# Mutating an antibody Fv against a FliG C-terminal domain-containing protein

The binder covers a largely helical surface of a FliG C-terminal domain-containing protein from Pseudomonadota, where hydrophobic side chains lie among charged and polar ones. All structures and binding outcomes here are computed, and none has been tested by experiment.

Target sequence (possibly a single domain): KLAPLPENLVDVDDRSIQRLLQEVDSESLLIALKGAEQPLREKFLRNMSQRAADILRDDLANRGPVRLSQVENEQKAILLIVRRLAETGEMVIGSGEDTYV

Starting Fv: VH: EVQLVESGGGLVKPGGSLRLSCAASGFNFGQQSMHWVRQAPGKGLEWVSSISGRTGKTYYADSVKGRFTISRDNSGNSLFLQMNSLRVEDTAVYYCARALNDGRFYLGPYLLDNWGQGTLVTVSS VL: QSVLTQTPSASGTPGQRVTISCSGSRSNIGRNFVYWFQQFPGAAPQLLIYRNNERPSGVPARFSGSKSDTSASLAISGLRSEDEAHYYCAADDDSLGDAVFGGGTKVTVL

Computed backbone of the complex, before any changes:
Amino acid sequence: KLAPLPENLVDVDDRSIQRLLQEVDSESLLIALKGAEQPLREKFLRNMSQRAADILRDDLANRGPVRLSQVENEQKAILLIVRRLAETGEMVIGSGEDTYV
Amino acid sequence: EVQLVESGGGLVKPGGSLRLSCAASGFNFGQQSMHWVRQAPGKGLEWVSSISGRTGKTYYADSVKGRFTISRDNSGNSLFLQMNSLRVEDTAVYYCARALNDGRFYLGPYLLDNWGQGTLVTVSS
Amino acid sequence: QSVLTQTPSASGTPGQRVTISCSGSRSNIGRNFVYWFQQFPGAAPQLLIYRNNERPSGVPARFSGSKSDTSASLAISGLRSEDEAHYYCAADDDSLGDAVFGGGTKVTVL
């Protein structure tokens, strides 16, 4: 996979991100977000309670260096969960903007 | 053998102050988030305040913000609730509770798995 | 008024199944795990169900939890006289920054 986490997750609706967060364990999320750019980090943080987001921000600041291979592995694990949730209709991925005619 | 023992409750007039204590034993107190939850007589449970074990940040219900202060002494395994400007509606049994974070999820992993016996606070003229 | 809405009472005879509902919103049950607590008269609450449907060690399998959208449910199958207690649901609430509770359900065993 070319991108660590697809930038289209920034564009996924908040409800879908909230559903994803219920499936992703803390270590996988932490390591995956260490390799993510700020807009994607904020997307996840914005979809958490203030208390959970405070803990994640603290973990991100205090976690030491992580290997790129570990970051890539955890990001792949998250993308597998995203695929699974999309296949079941629990997430909406891509250009799923509703247009009624 | 997790034990939480509250103390410091009693009768106080409106506008008065009390300081509640919770002595903890049987676990690594400094790493655990701790909570105060209260229950007015004949009523349900109401979360009051919490303090994070990781960050030390404090959180308060709107009904007590500015009047109550949660704190902890990790070397003494103690949790505190300083209650100022008490009102009749603060009358309740106050419980301290441990929020066990098993580390698996960021979303609400806080298991209030151990509660103290409670200490009664009565605010009355 | 509690943030989460529970049925105020439920009853059954020994052996029956009793179901307790808990209604919330997207900011709490919709986004976050649901917990259930059992409280006997004169005692502190005890954790009964965590993360929607998981049981701590020592909690019998006849207690089960479920969640759909913004609502949660606790079922007690094979009701026994010792199940007579108050039951509270709880979840974190993203807008309030910490846990919110239901108003409680008194279960009576007839």

Binder residues are marked HC (heavy chain) or LC (light chain), and unmarked residues belong to the target. Numbering runs sequentially along each chain. At the start, CDR-H3 lies across Leu21, Ser26, Met48 and Ile55, CDR-H2 faces Asp54, Asp58 and Asp59, and the light chain reaches Arg15, Gln18, Ser49 and Arg51. Each variant is built on and compared with the reference, the best design so far.

## 1. HC Arg104Asp + HC Phe105Asn + LC Asp94Gly

HC Arg104 makes a main-chain hydrogen bond with Ser26, HC Phe105 lies along Gln22 to Asp25, and LC Asp94 bonds to the Ser49 backbone. Predicted binding is greatly reduced, and no reliable pose emerges. Placing an acid near Asp25 while shedding an aromatic ring may be costly, but the effects cannot be separated.

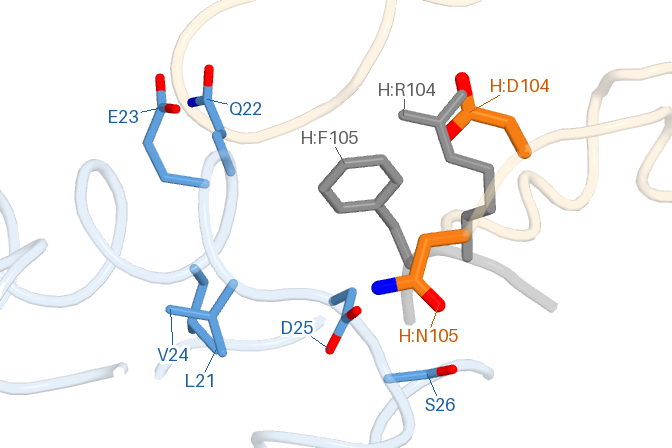
HC Arg104Asp + HC Phe105Asn overlaid on the reference pose beside Leu21 to Ser26, with old side chains gray, new ones orange and target residues blue. In every panel, a dashed line is a polar contact in that particular model; the discussion ignores those that don't recur across predictions.

## 2. HC Tyr106Ser + HC Leu107Phe + LC Asp92Gln

HC Tyr106 fills a pocket lined by Ser26, Leu29, Met48, Ile55 and Leu56, and hydrogen-bonds to Asp59. HC Leu107 touches Leu21, Gln22 and Met48, while LC Asp92 pairs with Arg51. The variant is expected to reduce affinity sharply. Its placement is uncertain, plausibly because serine cannot fill the pocket and glutamine cannot form the salt bridge.

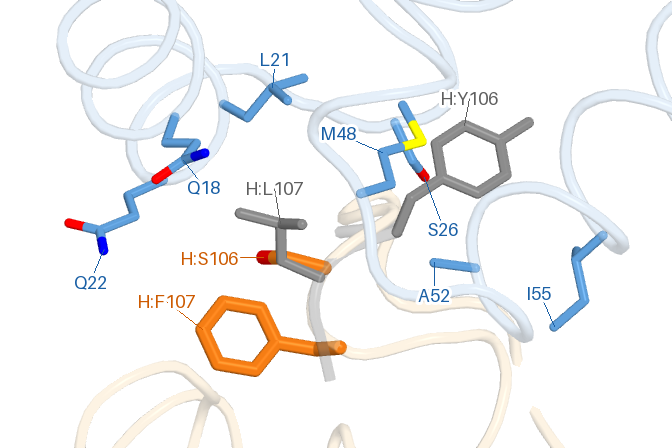
HC Tyr106Ser + HC Leu107Phe with Leu21, Ser26, Met48 and Ile55.

## 3. HC Asn28Phe + HC Thr55Ser + LC Asp98Gly

HC Asn28 has no lasting target contact, HC Thr55 rests on Asp58, and LC Asp98 grazes Arg51. Predicted binding is much reduced, with no dependable pose. These few contacts do not explain so large a loss.

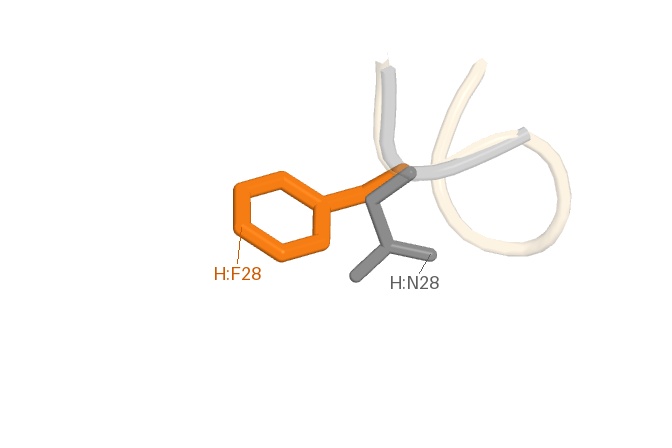
HC Asn28Phe overlaid on the reference pose, with no target residue near enough to draw.

## 4. HC Tyr106Asp + HC Tyr110Lys

HC Tyr106 occupies the pocket, and HC Tyr110 lies against Arg51 and Ile55. A large reduction in affinity is expected, and the complex cannot be modelled with confidence. Both mutations probably bring like charges together: aspartate near Asp59 and lysine near Arg51.

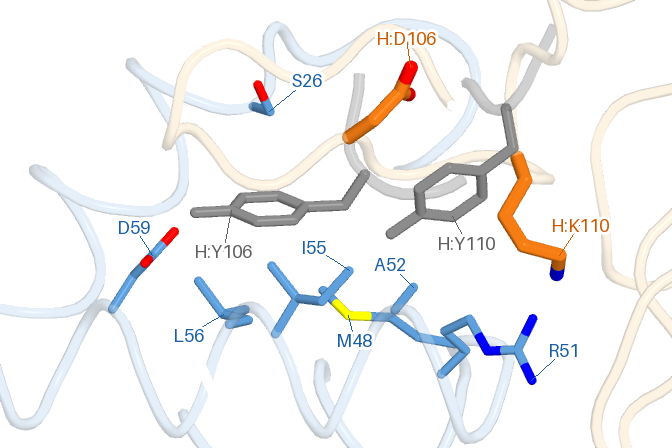
HC Tyr106Asp + HC Tyr110Lys with Arg51, Ile55, Leu56 and Asp59.

## 5. HC Ser50Leu + HC Leu107Ile

HC Ser50 only brushes Arg51, and HC Leu107 contacts Leu21, Gln22 and Met48. Predicted binding is reduced, and the pose is unreliable. Leucine may crowd Arg51, or the β-branched isoleucine may disturb CDR-H3.

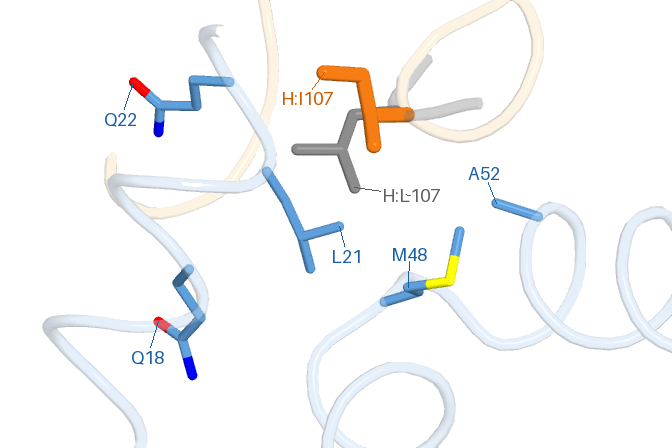
HC Leu107Ile with Leu21, Gln22 and Met48.

## 6. HC Arg104Ile

The contact of HC Arg104 with Ser26 is between backbones. This mutation alone is expected to reduce affinity severely, and it leaves no trustworthy pose. Isoleucine has the same backbone groups, so the contact does not explain the loss. The arginine may support the loop's shape or complement nearby Asp25.

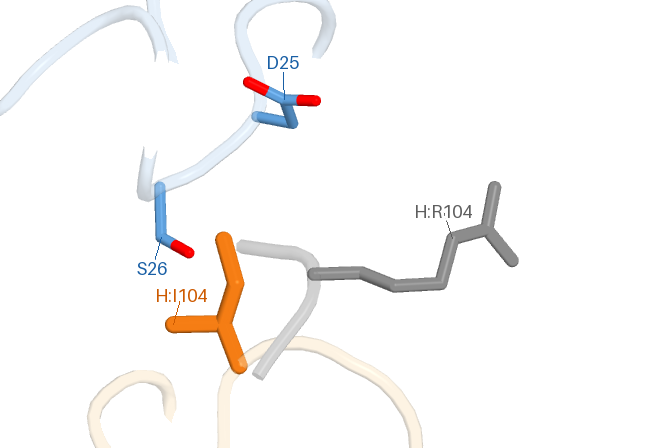
HC Arg104Ile overlaid on the reference pose beside Asp25 and Ser26.

## 7. HC Leu107Ser + LC Asn32Phe

HC Leu107 sits against Leu21, Gln22 and Met48, whereas LC Asn32 makes no persistent contact. Predicted binding is improved, and this variant becomes the reference.

HC Ser107 hydrogen-bonds to the Leu21 backbone, and LC Phe32 covers Met48 and Ser49. The main-chain bond to Ser26 passes from HC Arg104 to HC Gly103, while HC Phe105 leaves Glu23 and Val24. The mutations may be complementary, with the new ring taking over hydrophobic contact at Met48 as the serine adds a polar bond.

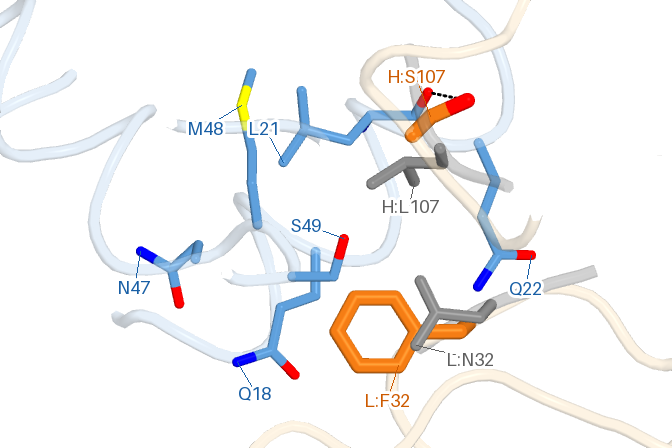
HC Leu107Ser + LC Asn32Phe with Leu21, Met48 and Ser49.

## 8. HC Tyr59Glu + LC Asp98Gly

HC Tyr59 lies against Arg51 and hydrogen-bonds to Asp54, and LC Asp98 is at the edge of Arg51. Predicted binding is strongly reduced, without a credible pose. Glutamate gives up the ring and may repel Asp54. LC Asp98Gly, also present in variant 3, could contribute by removing charge near Arg51.

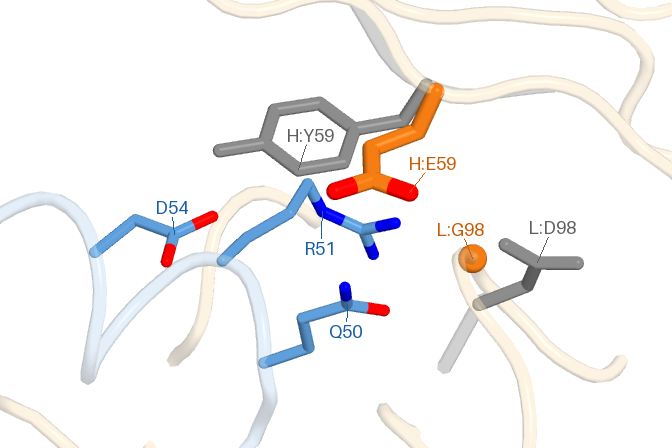
HC Tyr59Glu + LC Asp98Gly overlaid on the reference pose beside Gln50, Arg51 and Asp54.

## 9. HC Arg54Lys + HC Ser107Tyr

HC Arg54 touches Ile55 and forms a salt bridge with Asp59, while HC Ser107 bonds to the Leu21 backbone. The pair is expected to reduce affinity.

HC Lys54 hardly reaches Asp59. HC Tyr107 enters the pocket and bonds to Asp59, and HC Gly103 loses its bonds to Ser26. The reference already has a tyrosine there, so the rearrangement probably gains little to offset the lost interactions.

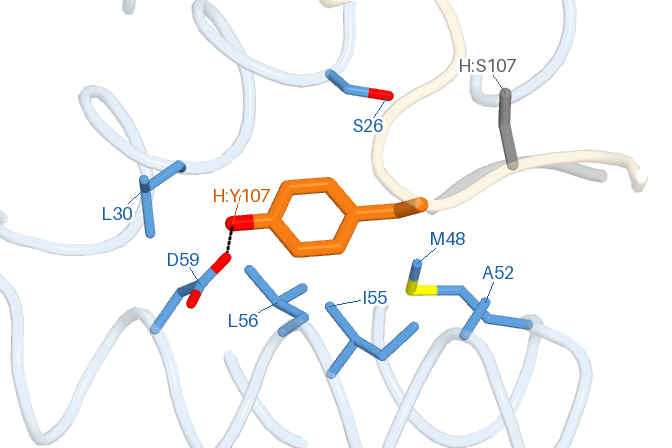
HC Ser107Tyr with Ser26, Ile55, Leu56 and Asp59, the old binder overlaid on the new pose.

## 10. HC Tyr106Asn

HC Tyr106 contacts Ser26, Met48, Ile55 and Leu56, with its hydroxyl bonded to Asp59. With asparagine here, predicted binding is reduced.

HC Asn106 moves to Leu21 and Gln22, and HC Phe105 shifts onto Leu29 and Met48. Phenylalanine seems to fill part of the vacancy, but it has no hydroxyl for Asp59.

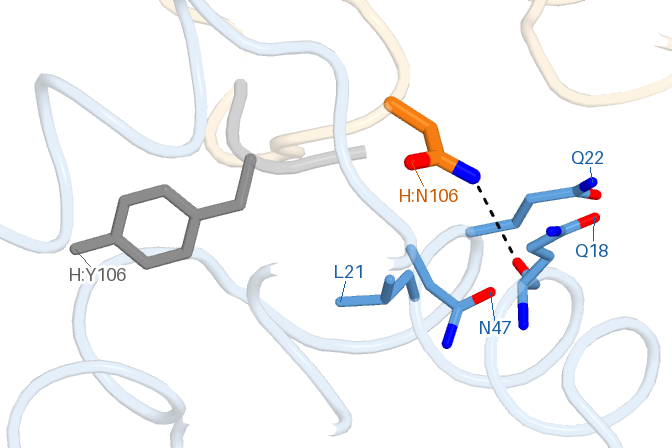
HC Tyr106Asn with Gln18, Leu21 and Gln22, the old binder overlaid on the new pose.

## 11. HC Arg54Lys + HC Tyr59Asp

HC Arg54 engages Ile55 and Asp59, and HC Tyr59 spans Arg51 and Asp54. Affinity is expected to be reduced.

HC Lys54 again makes only marginal contact with Asp59, and HC Asp59 scarcely meets Arg51. Both shorter side chains appear to fall short of their partners, despite carrying complementary charges.

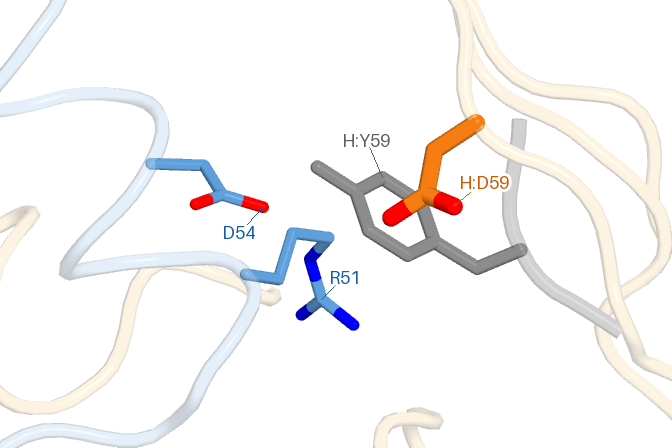
HC Tyr59Asp with Arg51 and Asp54.

## 12. HC Tyr59Ala + LC Arg31Tyr

HC Tyr59 contacts Arg51 and Asp54. LC Arg31 touches Gln18, bonds to Gln22 through its own main chain, and bonds to the Arg46 and Asn47 backbones. Predicted binding is reduced by a wide margin, and no convincing pose is found. Alanine cannot replace the ring or hydroxyl of HC Tyr59, a plausible cause, although the light-chain mutation may also matter.

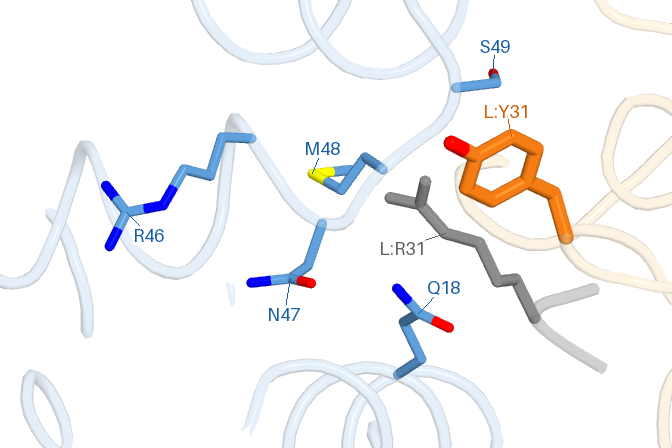
LC Arg31Tyr with Gln18, Arg46 and Asn47.

## 13. HC Phe105Tyr

In the reference, HC Phe105 touches Ser26 and Ile55, and its backbone bonds to Ser26. Adding a hydroxyl is expected to enhance affinity greatly, and the variant becomes the reference.

HC Tyr105 now fills the pocket, contacting Ser26, Leu29, Met48, Ile55 and Leu56 and hydrogen-bonding to Asp59. HC Tyr106 moves out onto Gln18 and Leu21, and the HC Arg104 backbone gains a bond to Ser26. The hydroxyl probably anchors this new arrangement, in which each tyrosine has its own patch to cover.

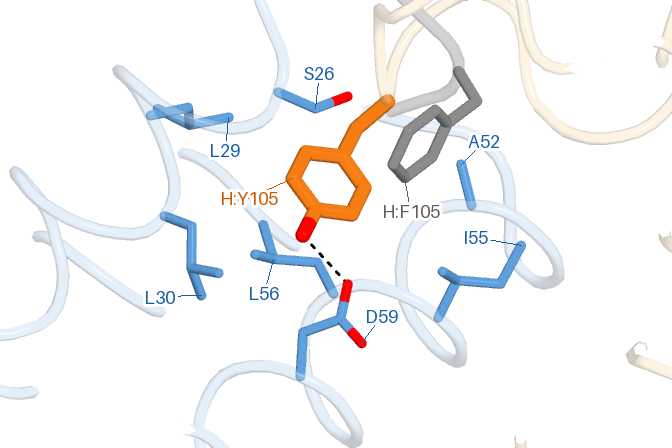
HC Phe105Tyr with Ser26, Leu29, Ile55, Leu56 and Asp59.

## 14. HC Thr55Lys + HC Tyr105Met + HC Tyr110Gln

HC Thr55 rests on Asp58, HC Tyr105 holds the pocket, and HC Tyr110 both lies against and bonds to Arg51. The result is a steep reduction in predicted binding.

HC Lys55 gains a salt bridge with Asp58, but HC Met105 keeps only Ile55 and the backbone bond to Ser26. HC Gln110 barely reaches Arg51, and HC Tyr106 leaves its patch. The added ion pair apparently cannot make up for the lost aromatic contacts.

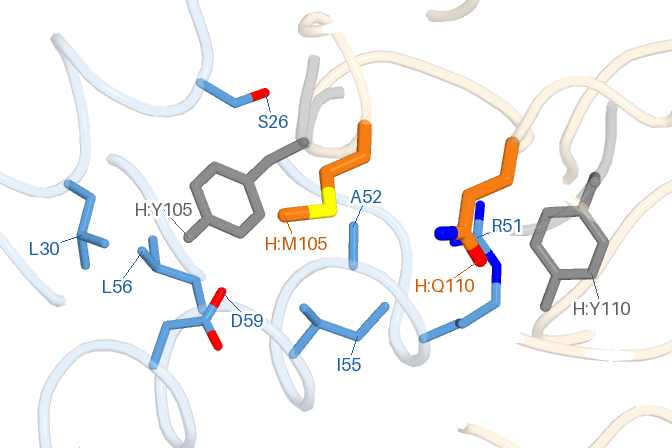
HC Tyr105Met + HC Tyr110Gln with Ser26, Arg51, Ile55 and Asp59.

## 15. LC Gly30Asp + LC Arg31Gln + LC Asp94Asn

LC Gly30 has no stable contact, LC Arg31 touches Gln18 and Asn47 and bonds to the Arg46 backbone, and LC Asp94 skims Ser49 and Gln50. Together the mutations improve predicted binding and are carried forward as the reference.

LC Asp30 forms a salt bridge with Arg15, LC Gln31 keeps the Gln18 contact, and the LC Asn94 backbone bonds to Gln50. A less positive CDR-L1 probably suits Arg15, though no mutation is tested alone.

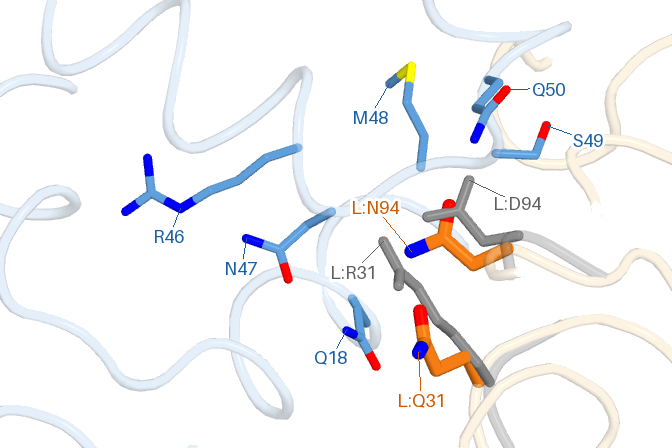
LC Arg31Gln + LC Asp94Asn with Gln18, Asn47, Ser49 and Gln50.

## 16. HC Tyr105Thr + LC Gln31Tyr + LC Phe32His

HC Tyr105 sits in the pocket, LC Gln31 touches Gln18, and LC Phe32 covers Met48 and Ser49. This combination is expected to reduce affinity substantially.

LC Tyr31 bonds to Gln18, and LC His32 retains the phenylalanine's partners. HC Thr105, however, loses Leu29, Leu56 and Asp59, and HC Tyr106 swings back toward Ser26 and Ile55. As in variant 14, losing the pocket tyrosine is the likeliest cause.

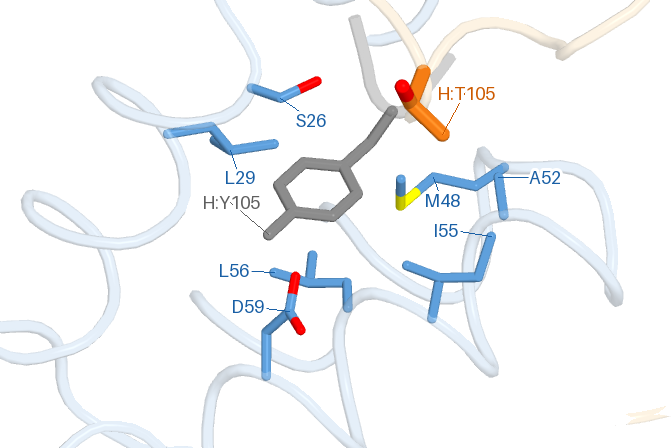
HC Tyr105Thr with Ser26, Leu29, Ile55, Leu56 and Asp59.

## The best design and what the target favors

Variant 15 is the best overall, with a confidently modelled interface and predicted binding much improved over the start. It carries HC Phe105Tyr + HC Leu107Ser + LC Gly30Asp + LC Arg31Gln + LC Asn32Phe + LC Asp94Asn.

Final Fv: VH: EVQLVESGGGLVKPGGSLRLSCAASGFNFGQQSMHWVRQAPGKGLEWVSSISGRTGKTYYADSVKGRFTISRDNSGNSLFLQMNSLRVEDTAVYYCARALNDGRYYSGPYLLDNWGQGTLVTVSS VL: QSVLTQTPSASGTPGQRVTISCSGSRSNIDQFFVYWFQQFPGAAPQLLIYRNNERPSGVPARFSGSKSDTSASLAISGLRSEDEAHYYCAADDNSLGDAVFGGGTKVTVL

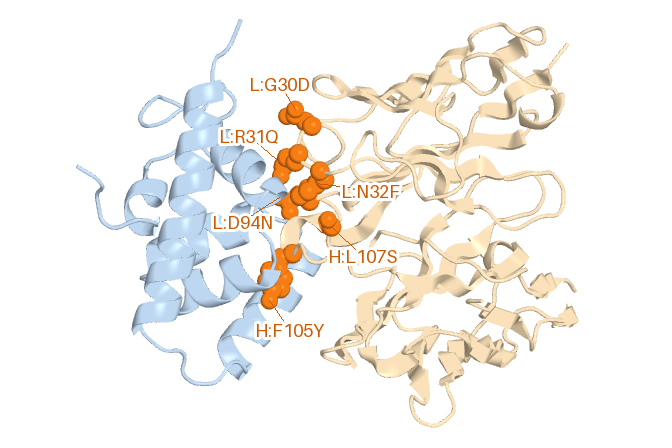
The whole final complex, with the target pale blue, the binder pale orange and side chains that differ from the start as orange spheres.

Above all, the predictions favor a tyrosine in the pocket by Leu29, Ile55 and Leu56, with its hydroxyl reaching Asp59. HC Tyr105 serves best, leaving HC Tyr106 to cover Gln18, Leu21, Gln22 and Met48. The backbone of HC Gly103 to HC Tyr105 holds Ser26, and arginine is preferred at HC 104. A small polar residue at HC 107 works in combination with LC Phe32 over Met48 and Ser49.

Around this core, the favored design pairs HC Arg54 with Asp59, LC Asp30 with Arg15 and LC Asp98 with Arg51. HC Tyr59 and HC Tyr110 flank Arg51, the former also bonding to Asp54. The predictions argue against non-aromatic replacements for the interface tyrosines, lysine at HC 54, and like charges facing Asp25, Arg51, Asp54 or Asp59, although much of that evidence comes from combined mutations.